# Mutating a minibinder against a DUF4262 domain protein

The target is a DUF4262 domain-containing protein from Sphingomonadaceae.

Target sequence: MSDRPLNDYETRILANVRDHGCHVVSVFDSEDDAKSFVYSVGFWESVGQPEVIILGLPAQMGAFAVNETYRQCKAGLQLADGQLIEGLLDGYDVTCMARAVDRQHLIPDYLNSALWYHNFRTGQPLDAVYQLVWTYEGRWPWDEAAPVELLEDQPLLYSGKFH

Starting binder sequence: SQRERAISILERVAEESPDPDRREAARRVLEALASGDWAGLEDVEGKPFPNPDSDESVVIELTSDRLRFILLEN

Computed backbone of the complex, before any changes:
Amino acid sequence: MSDRPLNDYETRILANVRDHGCHVVSVFDSEDDAKSFVYSVGFWESVGQPEVIILGLPAQMGAFAVNETYRQCKAGLQLADGQLIEGLLDGYDVTCMARAVDRQHLIPDYLNSALWYHNFRTGQPLDAVYQLVWTYEGRWPWDEAAPVELLEDQPLLYSGKFH
Amino acid sequence: SQRERAISILERVAEESPDPDRREAARRVLEALASGDWAGLEDVEGKPFPNPDSDESVVIELTSDRLRFILLEN
């Protein structure tokens, strides 16, 4: 039975999806400020695309990237594994790649509000999320020349190689 | 930092919120941060702690024995 009243935050999520097309969740750990990420709620409902998550950037940059992905999806962008996306990091000439998040990482640690929202609205588990993977100095996290710190700062929630 | 900002908001709420339940909830979160023990915070999860003097609020989430912050504006 799922007839408990919504809490205030859940009510705000519903309002944001209704009024703006999505809700953007900026998450950071109480013990480690560097472990932050941003993800979307409501892309499926509003633009028929999977949710997106971006990790390892300052919250404001991540929020811009998620909002810009929403705008591009509204204008016709279709998210697919390996899809290159331009313009997500305003002020930086950086390309991102959408990578399908592996099912083992569709967990509350990364996507708590999106998991709740999808189940609340559809009665089905959320099963489609894309990580927006960014480059640093032209290097992907899987490049041999990528700095070790960069690899550790951007957790990779997808599986399989891409070249 | 975003962590310092969230803690500052909790401190402001603990001292200055007109809602005594919100003041007590904020104190409990701050005490848990100092001790590293999140037990008993389930009843405040998802309730915004609004800064009395700004448009910012903080929400806590408890996932996998971690306390996480969500910073909200407007």

However plausible they seem, all structures and binding effects here are computed predictions, not measurements.

## Step 1: Phe69→Leu

Q: Is the binder with Phe69→Leu predicted to hold the target more tightly than the starting design does?

A: No, far less tightly. Phe69, on the binder's second strand, pairs its backbone with target Phe28 and rests against Phe28 and Ser30. The leucine variant has no reliable modelled placement, perhaps because the smaller side chain cannot replace the ring's packing.

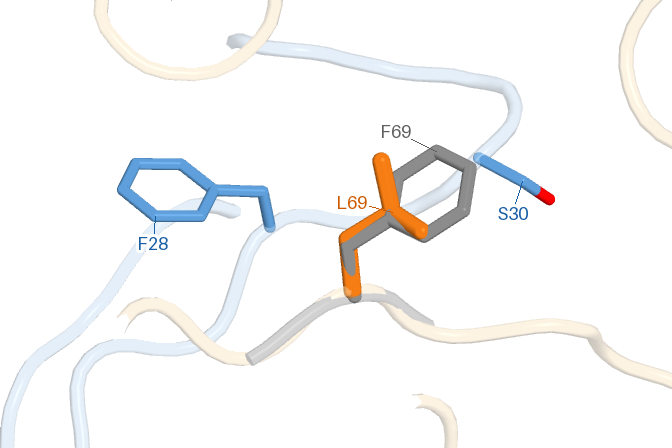
Binder Phe69→Leu, with the old side chain in gray, the new one in orange, and target Phe28 and Ser30 in blue. Here and below, any dashes link polar atoms that lie close in one sampled model; only those that persist from model to model count as bonds in the text.

## Step 2: Gln2→Glu

Q: Should we expect Gln2→Glu to bind worse than the starting design?

A: No, it is predicted to bind better, and the mutation is kept. In the binder's first helix, Gln2 touches target Phe28 and hydrogen-bonds through its backbone to Asp33. Glutamate keeps the Phe28 contact but trades that bond for one to the backbone of target Ala59, which it also touches. Binder Leu71 gains backbone pairing with target Ser26, which may help, while binder Ala6 loses contact with Phe28.

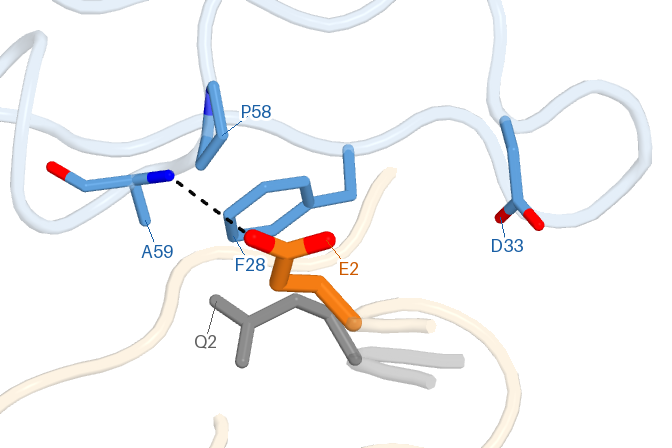
Gln2→Glu with target Phe28, Asp33, Pro58 and Ala59.

## Step 3: Leu67→Asn

Q: If built, would the Leu67→Asn variant beat the best design so far?

A: Probably not; it is predicted to fall far short. Leu67, on the binder's second strand, lies against target Ser30 and hydrogen-bonds to it through the backbone. No credible complex emerges with asparagine, possibly because this polar residue supports both the packing and the strand poorly.

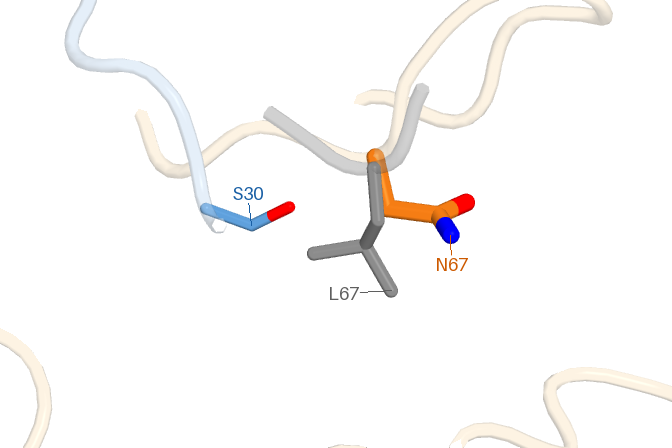
Leu67→Asn with target Ser30.

## Step 4: Ala6→Pro

Q: Does Ala6→Pro bind more tightly in the model than the best design so far?

A: Yes, far more tightly by prediction, and it is carried forward. Ala6, in the binder's first helix, has no lasting target contact, whereas proline meets target Phe28. Binder Glu2 also shifts its packing from target Ala59 to Pro58 and recovers the backbone bond to Asp33. Proline often disrupts helices, but near this helix's start its nonpolar contact may outweigh that cost.

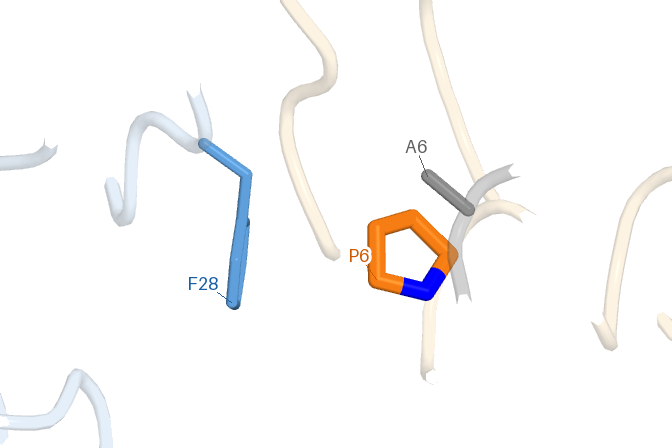
Ala6→Pro with target Phe28.

## Step 5: Pro48→Tyr and Arg68→Lys

Q: Should Pro48→Tyr with Arg68→Lys bind worse than the best design so far?

A: Yes, the prediction is far worse. The binder's loop residue Pro48 touches target Asp8, while its strand residue Arg68 lies against target Val27 and Phe37 and hydrogen-bonds to the Asp109 backbone. The variant cannot be placed reliably. Tyrosine may be too bulky, or lysine may lack arginine's reach, but the effects cannot be separated.

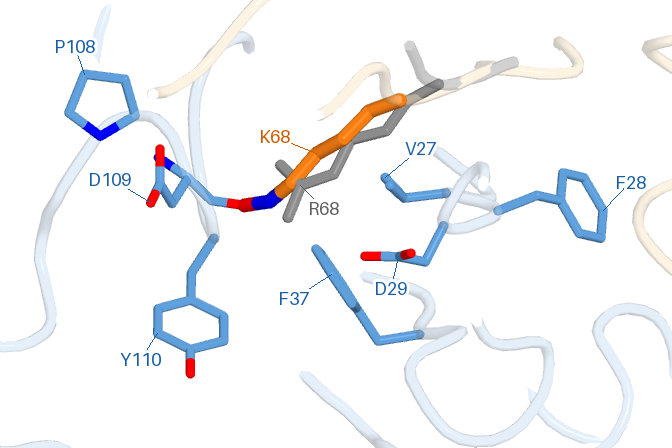
Arg68→Lys with target residues including Val27, Asp29, Phe37 and Asp109.

## Step 6: Phe69→Leu

Q: Built alongside binder Glu2 and Pro6, would Phe69→Leu beat the best design so far?

A: Probably not; its predicted binding is weaker. Leucine preserves the backbone pairing with target Phe28 but loses the ring's packing against Phe28 and Ser30, and binder Ile70 loses contact with target Tyr9. New links from binder Glu61 to target Ser113 and binder Arg68 to target Asp29 apparently do not compensate.

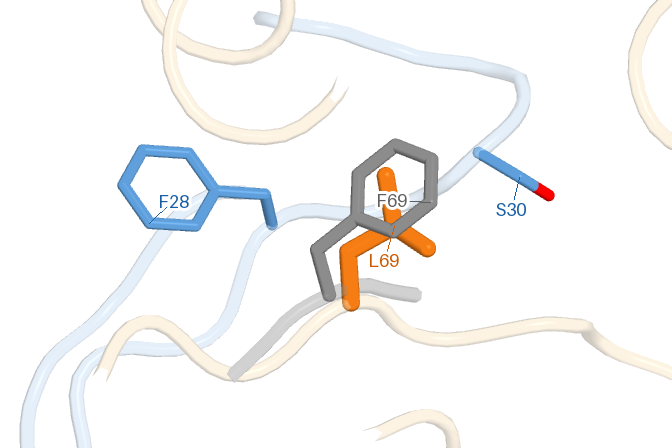
Phe69→Leu with target Phe28 and Ser30.

## Step 7: Ser64→Asn

Q: Does Ser64→Asn tighten binding relative to the best design so far?

A: No, predicted binding is about as tight, so serine stays. Both residues hydrogen-bond from a binder loop to target Asp109, and asparagine's extra packing there brings no evident benefit.

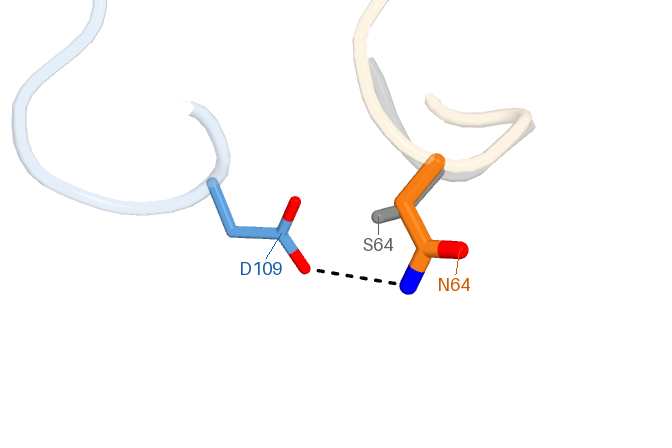
Ser64→Asn with target Asp109.

## Step 8: Trp38→Arg

Q: Should Trp38→Arg bind worse than the best design so far?

A: No, it is expected to bind about the same, and is not kept. Tryptophan in this binder loop leans on target Glu31, whereas arginine forms a salt bridge with it. The charge pairing seems to repay the lost packing.

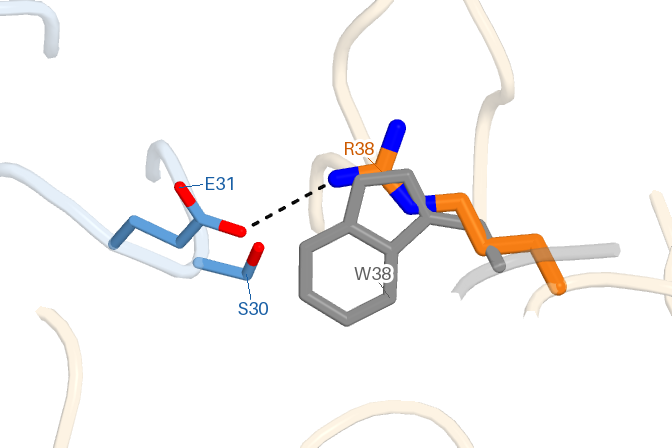
Trp38→Arg with target Ser30 and Glu31.

## Step 9: Glu2→Asp

Q: Would a binder made with Glu2→Asp outdo the best design so far?

A: Probably not; they are predicted to be about even, and glutamate stays. The shorter acid still touches target Phe28 and Pro58 and hydrogen-bonds with Asp33 and Ala59, so either length appears to fit.

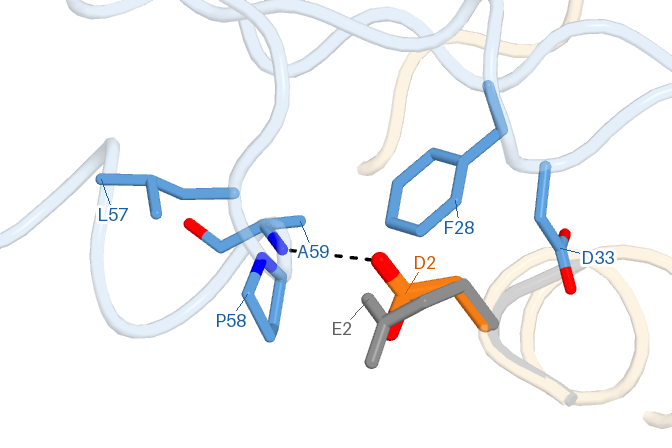
Glu2→Asp with target Phe28, Asp33, Leu57, Pro58 and Ala59.

## Step 10: Thr63→Val and Phe69→Leu

Q: Does Thr63→Val with Phe69→Leu bind more tightly than the best design so far?

A: No, about as tightly in the model, and the pair is set aside. On the binder's first strand, Thr63 touches target Pro108, while valine reaches both Pro108 and Asp109. Binder Leu69 again lacks the ring's packing. Since Phe69→Leu alone does worse in step 6, valine appears to offset its cost.

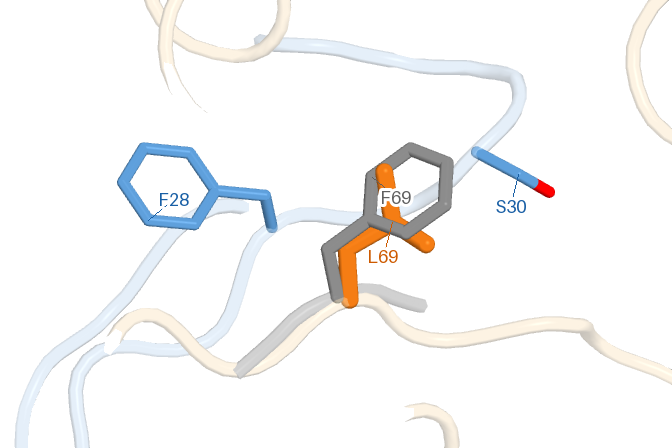
Phe69→Leu with target Phe28 and Ser30.

## Step 11: Phe69→His

Q: Is Phe69→His expected to bind worse than the best design so far?

A: Yes, far worse by prediction. Histidine only grazes target Val27 and Phe28, and the backbone pairing with Phe28 disappears. The binder shifts, its Ser1 and Glu2 losing their bonds to target Asp33. A smaller, polar ring seems a poor substitute here.

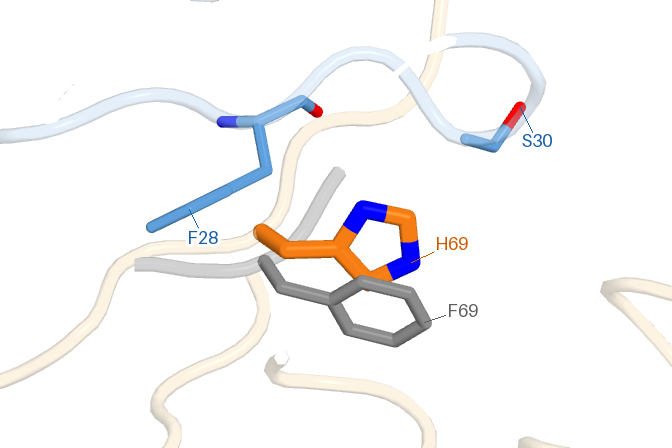
Phe69→His with target Phe28 and Ser30.

## Step 12: Phe69→Val

Q: Assuming it were built, would Phe69→Val beat the best design so far?

A: Probably not; computed binding falls far short, with no dependable placement on the target. Valine is nonpolar and suits strands, but is probably too short to cover target Phe28 and Ser30 as phenylalanine does.

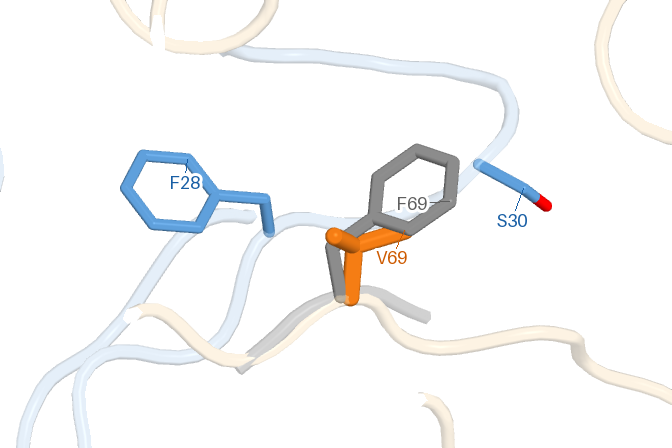
Phe69→Val with target Phe28 and Ser30.

## Step 13: Pro48→Ile and Thr63→Val

Q: Does Pro48→Ile with Thr63→Val grip the target more tightly than the best design so far?

A: Yes, predicted binding is tighter, and both mutations are kept. Binder Pro48 touches only target Asp8, but isoleucine also reaches Tyr9 and Arg12. Valine adds target Asp109 to threonine's Pro108 contact. Elsewhere, binder Arg22 gains a salt bridge with target Asp8, and binder Arg68 leaves target Phe37. Broader packing plausibly explains the gain; step 10 suggests valine contributes, but isoleucine's share is not isolated.

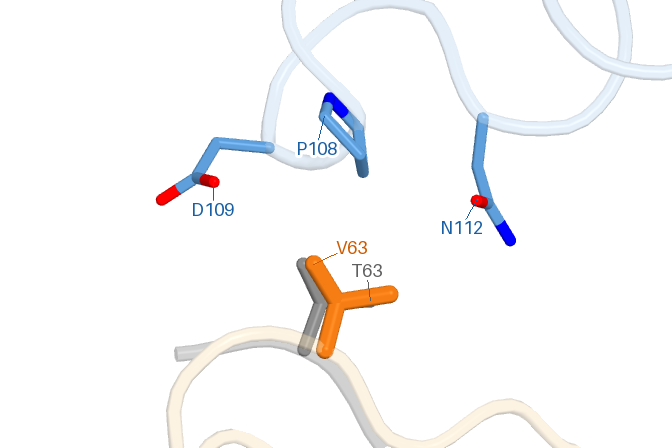
Thr63→Val with target Pro108, Asp109 and Asn112.

## Step 14: Leu71→Val

Q: Should Leu71→Val bind worse than the best design so far?

A: No, the prediction is about the same, and leucine stays. Either residue on the binder's second strand pairs its backbone with target Ser26 and touches Phe28, so a smaller nonpolar side chain seems sufficient.

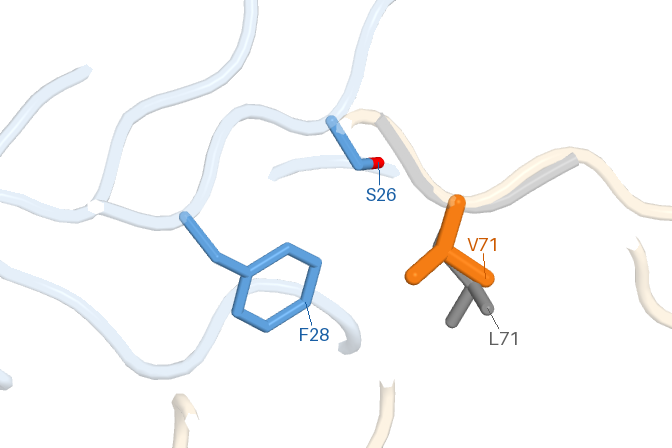
Leu71→Val with target Ser26 and Phe28.

## Step 15: Arg66→Glu and Leu67→Ile

Q: Would a binder carrying Arg66→Glu and Leu67→Ile surpass the best design so far?

A: Probably not; it is predicted to fall short. Arg66, on the binder's second strand, forms salt bridges with target Asp29 and Glu31, though it sits near the positive Lys35. Glutamate loses those bridges and brings negative charge near Asp29. Isoleucine keeps a hydrogen bond to target Ser30 but loses leucine's packing and backbone pairing there. Either mutation could be responsible.

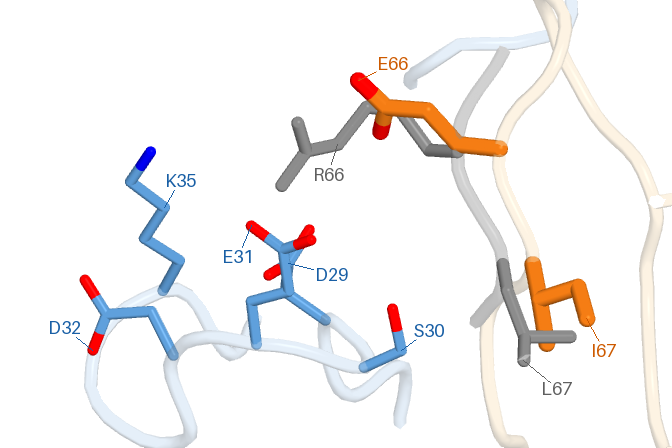
Arg66→Glu and Leu67→Ile with target Asp29, Ser30, Glu31, Asp32 and Lys35.

## Step 16: Lys47→Tyr and Arg66→Glu

Q: Does Lys47→Tyr with Arg66→Glu bind more tightly than the best design so far?

A: No, modelled binding is about equal, and neither is kept. The binder's loop residue Lys47 only brushes target Asp8, and tyrosine makes no lasting contact. Binder Glu66 again sits near target Asp29, but now forms a salt bridge with target Lys35, which may offset the loss of arginine's bridges.

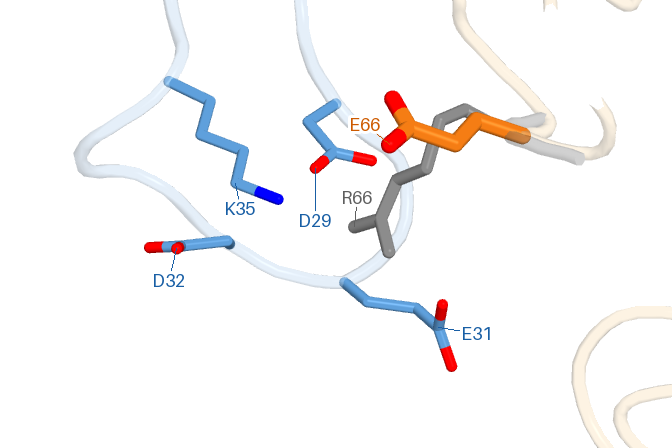
Arg66→Glu with target Asp29, Glu31, Asp32 and Lys35.

## Step 17: Arg66→Phe

Q: Should we expect Arg66→Phe to bind worse than the best design so far?

A: Yes, it is predicted to bind far worse, and no convincing bound arrangement emerges. Phenylalanine cannot replace arginine's salt bridges to target Asp29 and Glu31 or form one with Lys35, so it probably suits this charged patch poorly.

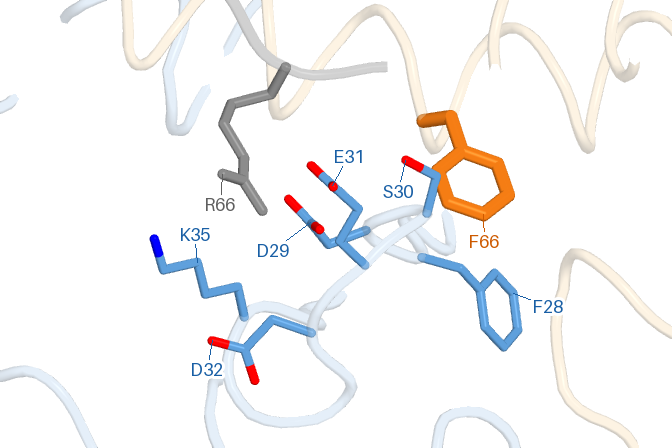
Arg66→Phe laid onto the earlier design's pose, with target residues including Asp29, Glu31 and Lys35.

## The final design and what the target favors

The best design comes from step 13 and carries Gln2→Glu, Ala6→Pro, Pro48→Ile and Thr63→Val. It is predicted to bind far better than the start, with a confidently modelled interface.

Final sequence: SERERPISILERVAEESPDPDRREAARRVLEALASGDWAGLEDVEGKIFPNPDSDESVVIELVSDRLRFILLEN

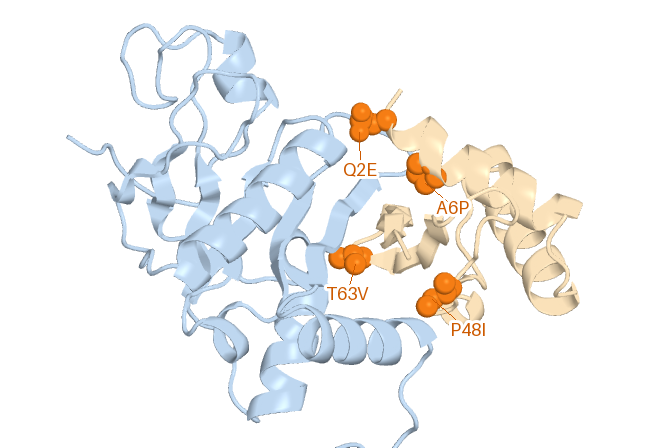
The final complex, with the target in pale blue, the binder in pale orange and side chains that differ from the start as orange spheres.

The predictions favor a binder strand whose residues 67, 69 and 71 pair backbones with target Ser30, Phe28 and Ser26, respectively. Around target Phe28, they favor phenylalanine at binder position 69, proline at 6, either acidic residue at 2, and leucine or valine at 71.

On the flanks, they favor branched nonpolar side chains: binder Ile48 against target Asp8, Tyr9 and Arg12, together with binder Val63 against target Pro108 and Asp109. Binder position 66 appears to need a charged side chain that finds an opposite charge, while positions 38 and 64 tolerate the replacements tried, which keep their target partners.

The predictions argue against smaller or more polar residues at binder position 69, asparagine at 67 and phenylalanine at 66. They also disfavor Tyr48 combined with Lys68, and Glu66 combined with Ile67, though blame within each pair is unresolved.